Engineer: The target is a 4'-phosphopantetheinyl transferase superfamily protein from Janibacter limosus.

Target sequence: MAPASLERPWRPRHTGAARGIDCEPARPLPTELIGAILTARERFTVAQLRESEERPWERIIFSAKESLFKTWFPLRRTRLGFDEAEVALQPDGTFQAEILVLDTGPHPRTVFGRWRIDRGLIVTGLALPAP

Starting minibinder: MVDLRDLLDFAVRFFKKNGFGDKSVDRLFINVPSDGDDELDEEEVKKIIKKYFPNVKYVKIEPDFFEVEVP

Folding the sequences together gives this model.
């Protein structure tokens, strides 16, 4: 360990752990936004989920991506686009998010989260661990 | 109709129950979108958060999210 840490008083804000939570009304995502927000694979997965249960699956994916963006920006100080994240929902209230940019720095490429619908509300949340 | 206070309560409760490992949290970013006519102020947010985190130190309202420090 070097005492040189006192020679660099400025510390990057993005070195700490972050948690992101998004909460939304459980309404359908506007159809015109689906192509901009969901990847082709996500749209395919939603079709399969809808065969089993009617839920606003596209909006749950949107909410999951918002949770990721809220944790990513404070740590990396860069934007992720909707096409730079891919969410796989499971019916049991879990999801995985893949971060698709080439350089994730010290962060894992796959992060895990949870989703829930209760009383007409969608909640998603995840954690982006610190290195 | 979605009441913003109920929406926030649900989000904070969900976070507590699913604490994602129950480790200390450096920062919490909460997004509770408004549907137009309803707004939350800092006192309302603090009251709801204190229900689940009695030792909350501060709350900051930002566009599209709330920032909360929890001990």
């Amino acid at each position: 360990m070097a005492p040189a840490s006192l020679e660099r008083p400025w510390r990057p804000r993005h070195t700490g752990a972050a948690r992101g939570i998004d909460c939304e009304p459980a309404r359908p995502l506007p159809t015109e936004l689906i192509g901009a927000i969901l990847t082709a694979r996500e749209r395919f997965t939603v079709a399969q989920l809808r065969e089993s249960e009617e839920r606003p699956w596209e909006r749950i994916i949107f909410s999951a991506k918002e949770s990721l963006f809220k944790t990513w920006f404070p740590l990396r100080r860069t934007r992720l686009g909707f096409d730079e994240a891919e969410v796989a929902l499971q019916p049991d209230g879990t999801f995985q998010a893949e971060i698709l940019v080439l350089d994730t720095g010290p962060h894992p490429r796959t992060v895990f989260g949870r989703w829930r619908i209760d009383r007409g509300l969608i909640v998603t949340g995840l954690a982006l661990p610190a290195p | 109709m979605v009441d913003l206070r109920d929406l926030l309560d649900f989000a904070v409760r969900f976070f507590k129950k699913n604490g994602f490992g129950d480790k200390s949290v450096d920062r919490l970013f909460i997004n509770v979108p408004s549907d137009g006519d309803d707004e939350l102020d800092e006192e309302e947010v603090k009251k709801i958060i204190k229900k689940y985190f009695p030792n909350v130190k501060y709350v900051k309202i930002e566009p599209d999210f709330f920032e909360v420090e929890v001990p």

Analyst: All structures and binding outcomes here are computational estimates, and none has been measured.

Engineer: What does M1G do at the binder's N-terminus?

Analyst: It is predicted to be neutral, so the starting design remains the parent. With either methionine or glycine in this loop, the binder has no reliable placement on the target, leaving no contacts to compare.

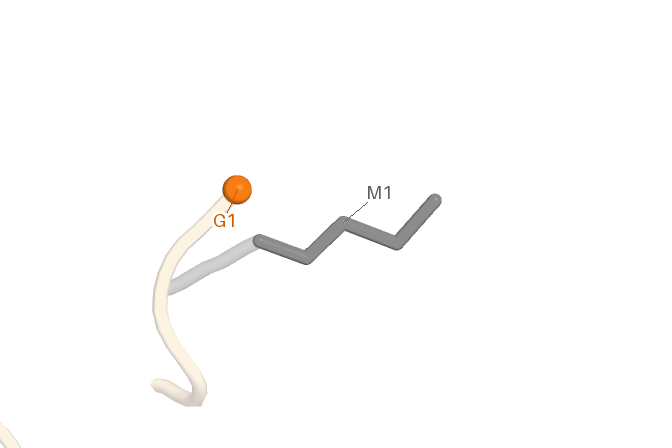
M1G, with the old binder laid onto the new pose; close-ups show the old side chain in gray, the new in orange and target residues in blue, though none is near enough here. In every panel, a dashed line is a polar contact in that particular model; the text counts only contacts that most of the models share.

Engineer: And P33S, in the binder's first strand?

Analyst: The modelled interface improves, and this mutant becomes the parent. The binder now takes a defined position, with S33 hydrogen bonding backbone to backbone with target C23. Proline lacks an amide hydrogen and restricts the backbone, so replacing it plausibly lets this strand pair with the target's.

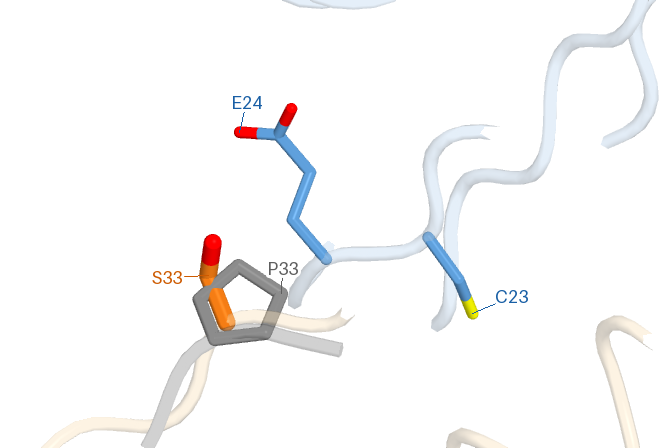
P33S, with target C23 and E24.

Engineer: How does V25I fare, in the loop before that strand?

Analyst: It is predicted to be tolerated, without a gain, and the parent stays. Valine rests against target R19, whereas the larger isoleucine finds no lasting contact. That suggests this particular contact contributes little.

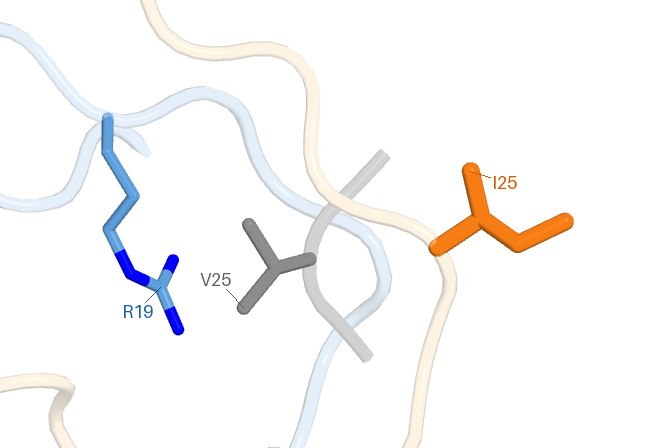
V25I, with target R19.

Engineer: What about F29D, within the first strand?

Analyst: This change is predicted to be damaging and is dropped. F29 lies against target A18, T71 and P74, while its backbone hydrogen bonds to target R19 and I21. With aspartate, the binder can no longer be placed reliably. A short, charged side chain is probably a poor substitute for a ring covering that largely nonpolar patch.

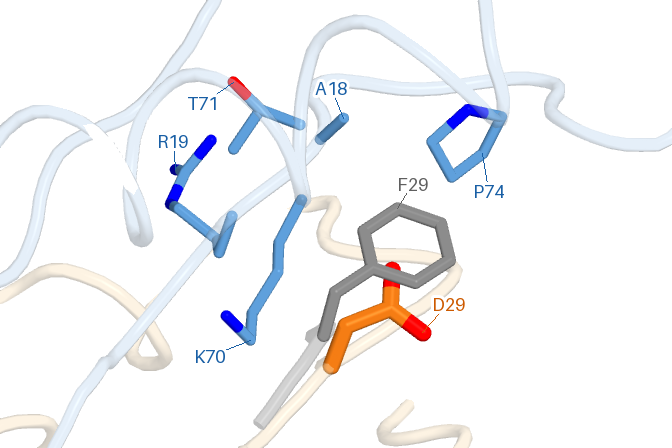
F29D, with target A18, R19, K70, T71 and P74.

Engineer: What happens with D6T, in the binder's first helix?

Analyst: The mutant comes out ahead in the prediction and is the new parent. Neither aspartate nor threonine holds a contact with the target, and elsewhere binder R27 loses a hydrogen bond to target H14. The contacts do not explain the gain.

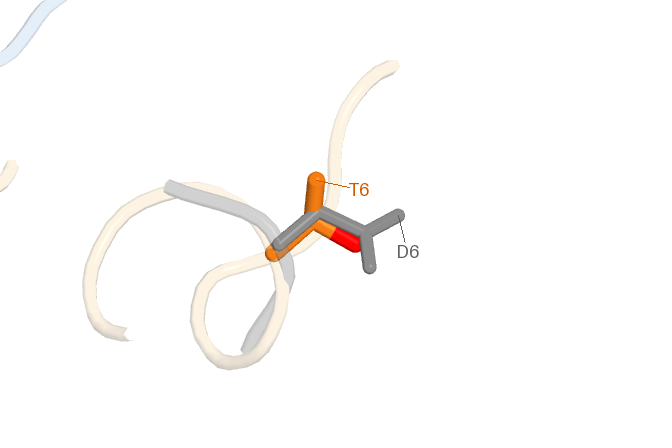
D6T, with no target residue near enough to draw.

Engineer: And V2F, in the N-terminal loop?

Analyst: It is predicted to be advantageous and is carried forward. Valine reaches only target L121. Phenylalanine keeps that contact and extends to target P25 and G120. The broad ring seems to cover more of this nonpolar surface, shielding it from water.

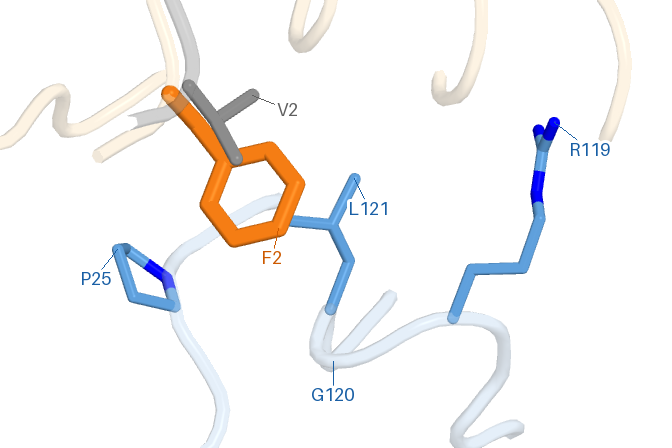
V2F, with target P25, R119, G120 and L121.

Engineer: What does D26V do at the start of the first strand?

Analyst: The modelled interface improves, so V26 joins the parent. Aspartate only grazes target T15, while valine sits against target R19, and neighbouring binder R27 gains a backbone hydrogen bond with target A17. Valine's branched side chain favors an extended backbone, which may help lengthen the pairing between the strands.

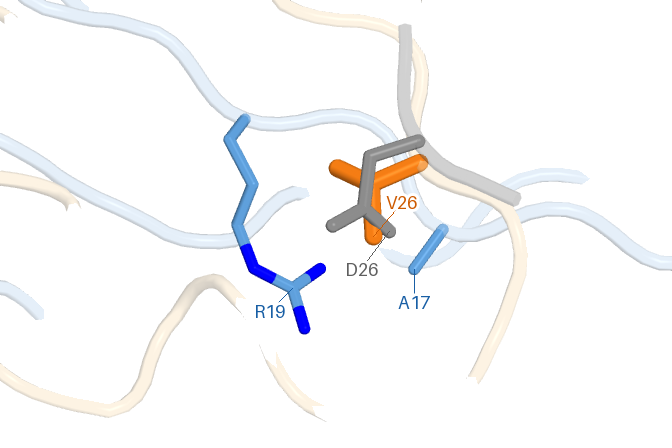
D26V, with target A17 and R19.

Engineer: How about reversing a charge in the preceding loop with K23E?

Analyst: That is predicted to be neutral, and the parent keeps lysine. K23 has no persistent partner, whereas glutamate touches target A17 and forms a salt bridge with target R19. An exposed ion pair may barely repay the cost of displacing water and restraining flexible side chains.

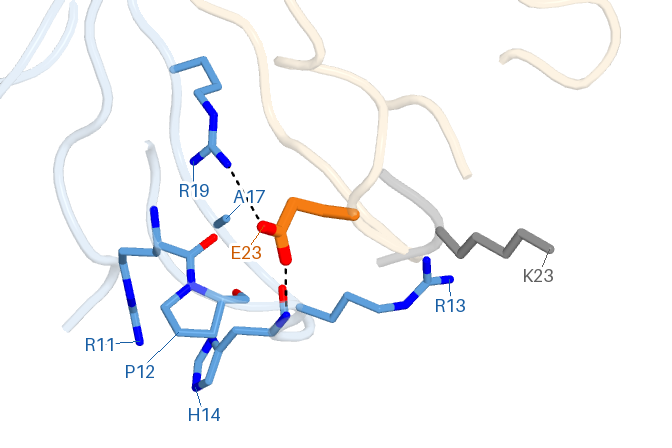
K23E, with target R11, P12, R13, H14, A17 and R19.

Engineer: What if the binder's F2 gains a hydroxyl, as F2Y?

Analyst: The mutant comes out level in the prediction, so F2 stays. Tyrosine hydrogen bonds to the backbone of target R119 and still meets L121, but gives up P25 and G120. Binder F10 also gains contact with target R119, while binder N31 stops packing against target D22. The gains and losses appear to cancel.

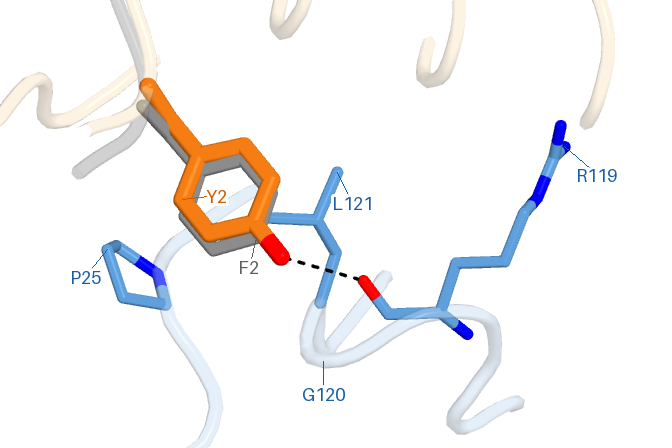
F2Y, with target P25, R119, G120 and L121.

Engineer: And V25N, a polar residue in the loop before the first strand?

Analyst: It is predicted to be beneficial, making this mutant the parent. Both valine and asparagine only brush target G16 and A17, and binder N31 loses its packing against target D22, so the contacts offer no explanation. Asparagine may suit the loop's turn better than valine or isoleucine, but that is conjecture.

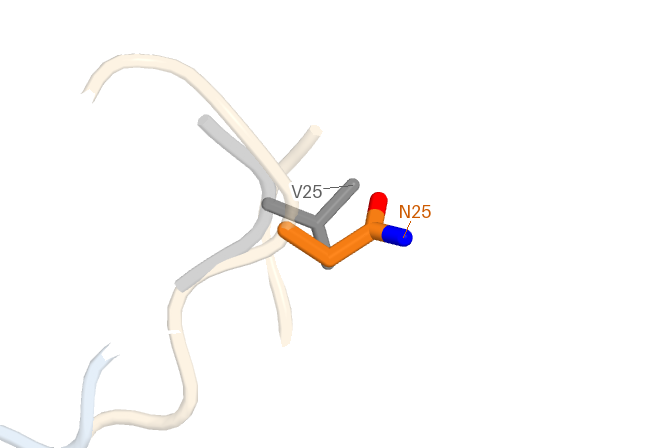
V25N, with no target residue within drawing range.

Engineer: What does L7N do in the first helix?

Analyst: The modelled interface deteriorates, and leucine is retained. L7 touches target C23 and L121, but asparagine keeps only L121. Binder F10 loses target C23 too, although binder S33 gains contact with target E24. A polar amide probably fits badly in this hydrophobic cluster.

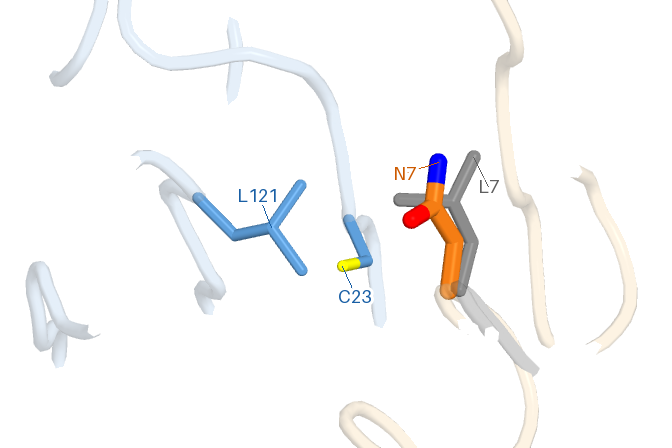
L7N, with target C23 and L121.

Engineer: How does F65Y fare, in the binder's third strand?

Analyst: It is predicted to be tolerated but is not adopted. Phenylalanine lies against target K70 and P74, and tyrosine keeps only P74. Either ring seems adequate here, and this contact with K70 looks dispensable.

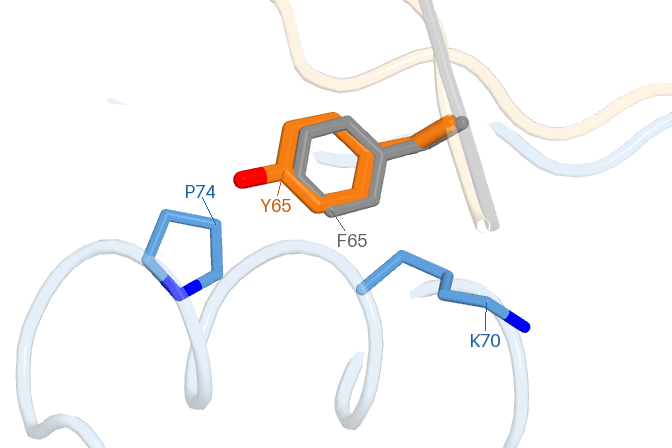
F65Y, with target K70 and P74.

Engineer: What about F29M, back in the first strand?

Analyst: This mutant comes out behind in the prediction, so the parent stands. In the parent, F29 meets target K70, T71 and P74. Methionine preserves the backbone bonds to target R19 and I21, but its side chain reaches only K70. Being hydrophobic is apparently not enough, since a flexible chain does not cover the patch as the flat ring does.

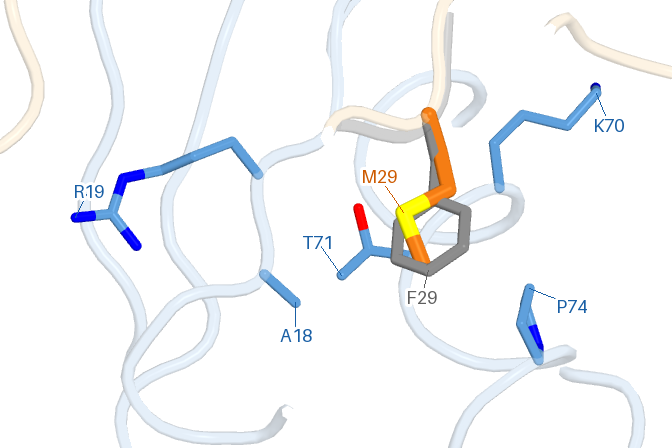
F29M, with target A18, R19, K70, T71 and P74.

Engineer: And the loop change K23E, now that the parent carries N25?

Analyst: Again it is predicted to be neutral and is left out. Lysine still has no stable contact. Glutamate touches target A17, this time without the salt bridge, and binder F65 loses target K70. The charge at this position seems to matter little in either parent.

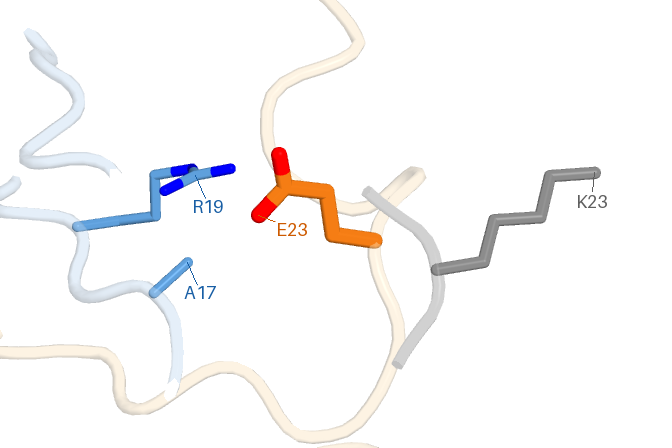
K23E, with target A17 and R19.

Engineer: What happens with A11V, in the first helix?

Analyst: It is predicted to be strongly deleterious and is discarded. Alanine sits lightly against target I21, C23 and V123, and valine presses more closely on I21 and C23. Binder D22 gains a salt bridge with target R19, and binder L28 and N31 gain contact with target I21 and D22, respectively. However, binder F10 loses target C23, and binder F14 loses target R114 and T124. The added bulk probably shifts the helix out of its close fit, which the new contacts cannot offset.

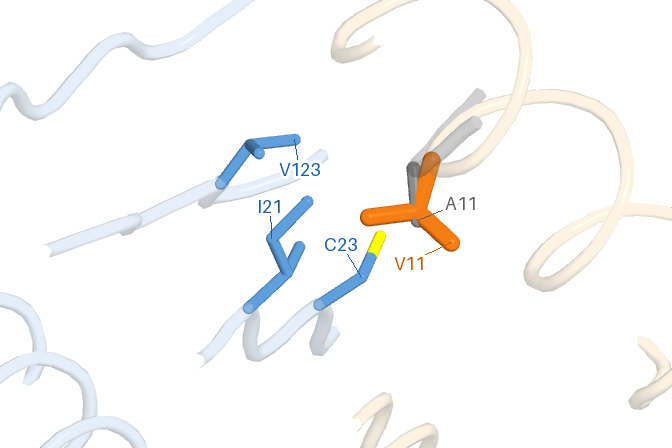
A11V, with target I21, C23 and V123.

Engineer: And F15L, a turn further along that helix?

Analyst: The modelled interface deteriorates sharply, so F15 stays. The ring spans target R19 and I21, whereas leucine reaches only I21. Binder F14 picks up target I21, but binder F20 loses target R114 and binder F65 loses target K70. The ring may both cover the target's strand and hold the surrounding side chains in place.

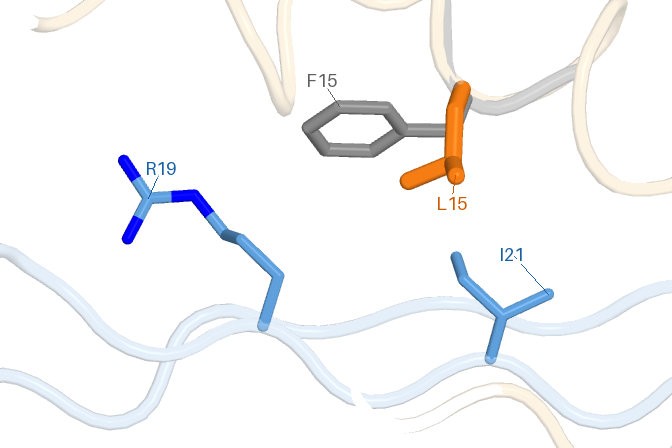
F15L, with target R19 and I21.

Engineer: How does a positive charge in the first strand fare, with F29K?

Analyst: The mutant comes out far behind in the prediction and is dropped. Lysine keeps the backbone bonds to target R19 and I21 and still touches K70 and P74, but loses T71. Binder D64 and F65 also lose their packing against target K70 and P74, respectively. As with aspartate and methionine, the ring appears to be missed, and a positive charge beside target K70 may add to the cost.

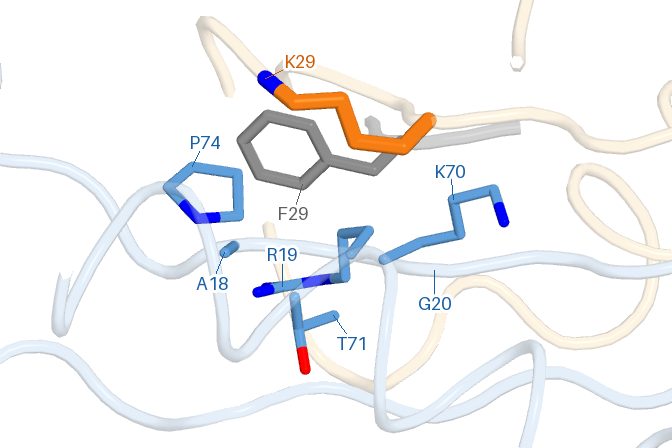
F29K, with target A18, R19, G20, K70, T71 and P74.

Engineer: What does R13E do in the binder's first helix?

Analyst: It is predicted to be neutral, leaving the parent unchanged. Binder R13 sits near the like charge of target R119. Glutamate turns that into a salt bridge, and binder F10 also gains contact with R119. Water may screen these charges enough that neither repulsion nor attraction counts for much.

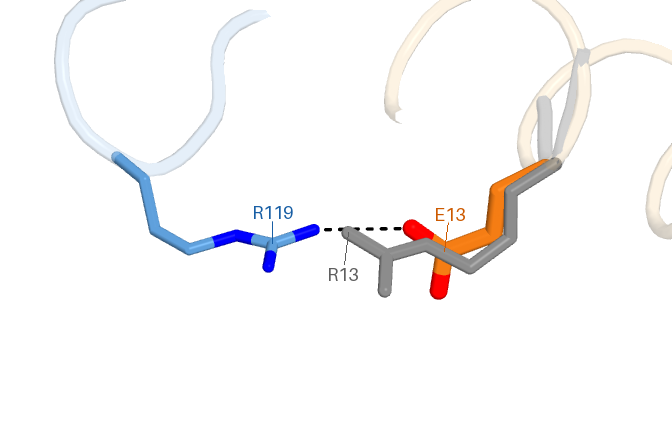
R13E, with target R119.

Engineer: And F14V, right beside it?

Analyst: The change is predicted to be tolerated, though it is not carried forward. F14 covers target R114, R116, V123 and T124, and valine retains R116 and V123. Binder F10 loses target C23, binder N18 loses target R114, and binder F20 loses its backbone hydrogen bond to target R19, which gains a salt bridge with binder D22. The contacts do not explain why these losses cost so little.

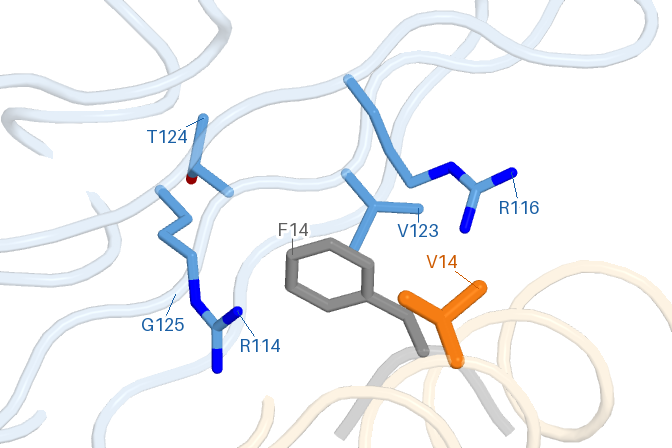
F14V, with target R114, R116, V123, T124 and G125.

Engineer: Which design is best overall?

Analyst: The one carrying V2F, D6T, V25N, D26V and P33S. It comes out far ahead of the start in the prediction, with a confidently modelled interface.

Its sequence is: MFDLRTLLDFAVRFFKKNGFGDKSNVRLFINVSSDGDDELDEEEVKKIIKKYFPNVKYVKIEPDFFEVEVP

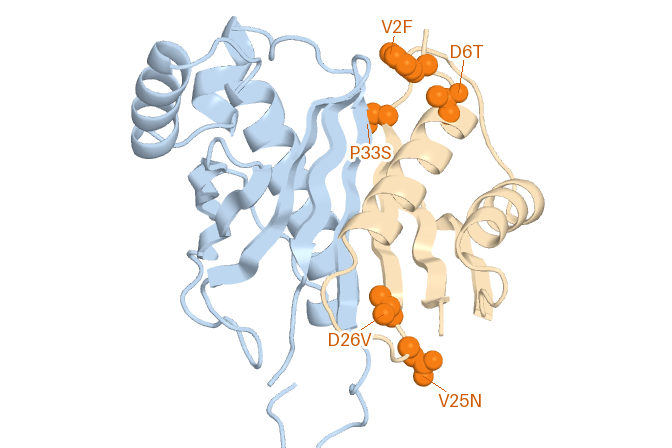
The whole final complex, with the target in pale blue, the binder in pale orange and side chains that differ from the start as orange spheres.

Engineer: What does this target want from a binder?

Analyst: The predictions favor a strand that pairs with the backbone of target A17, R19, I21 and C23, here through binder R27, F29, N31 and S33. Residues compatible with that pairing are preferred at its ends: valine over aspartate at binder position 26, and serine over proline at 33. Position 29 favors phenylalanine against target K70, T71 and P74, with aspartate, methionine and especially lysine to be avoided.

Beside the strand, the predictions favor a closely fitting hydrophobic helix face. That means binder L7 against target C23 and L121, a small alanine at binder position 11, and the ring of binder F15 across target R19 and I21. Asparagine at 7, valine at 11 and leucine at 15 are all predicted to be damaging. Binder F10 and F14 extend this face over target V123, though 14 tolerates valine. An aromatic residue at binder position 2 suits the surface around target L121, and position 65 accepts phenylalanine or tyrosine.

Binder T6 and N25 are also favored, for reasons the contacts leave open. Added salt bridges to target R19 or R119 bring no predicted gain, so the predictions favor attending first to backbone pairing and well-sized nonpolar side chains.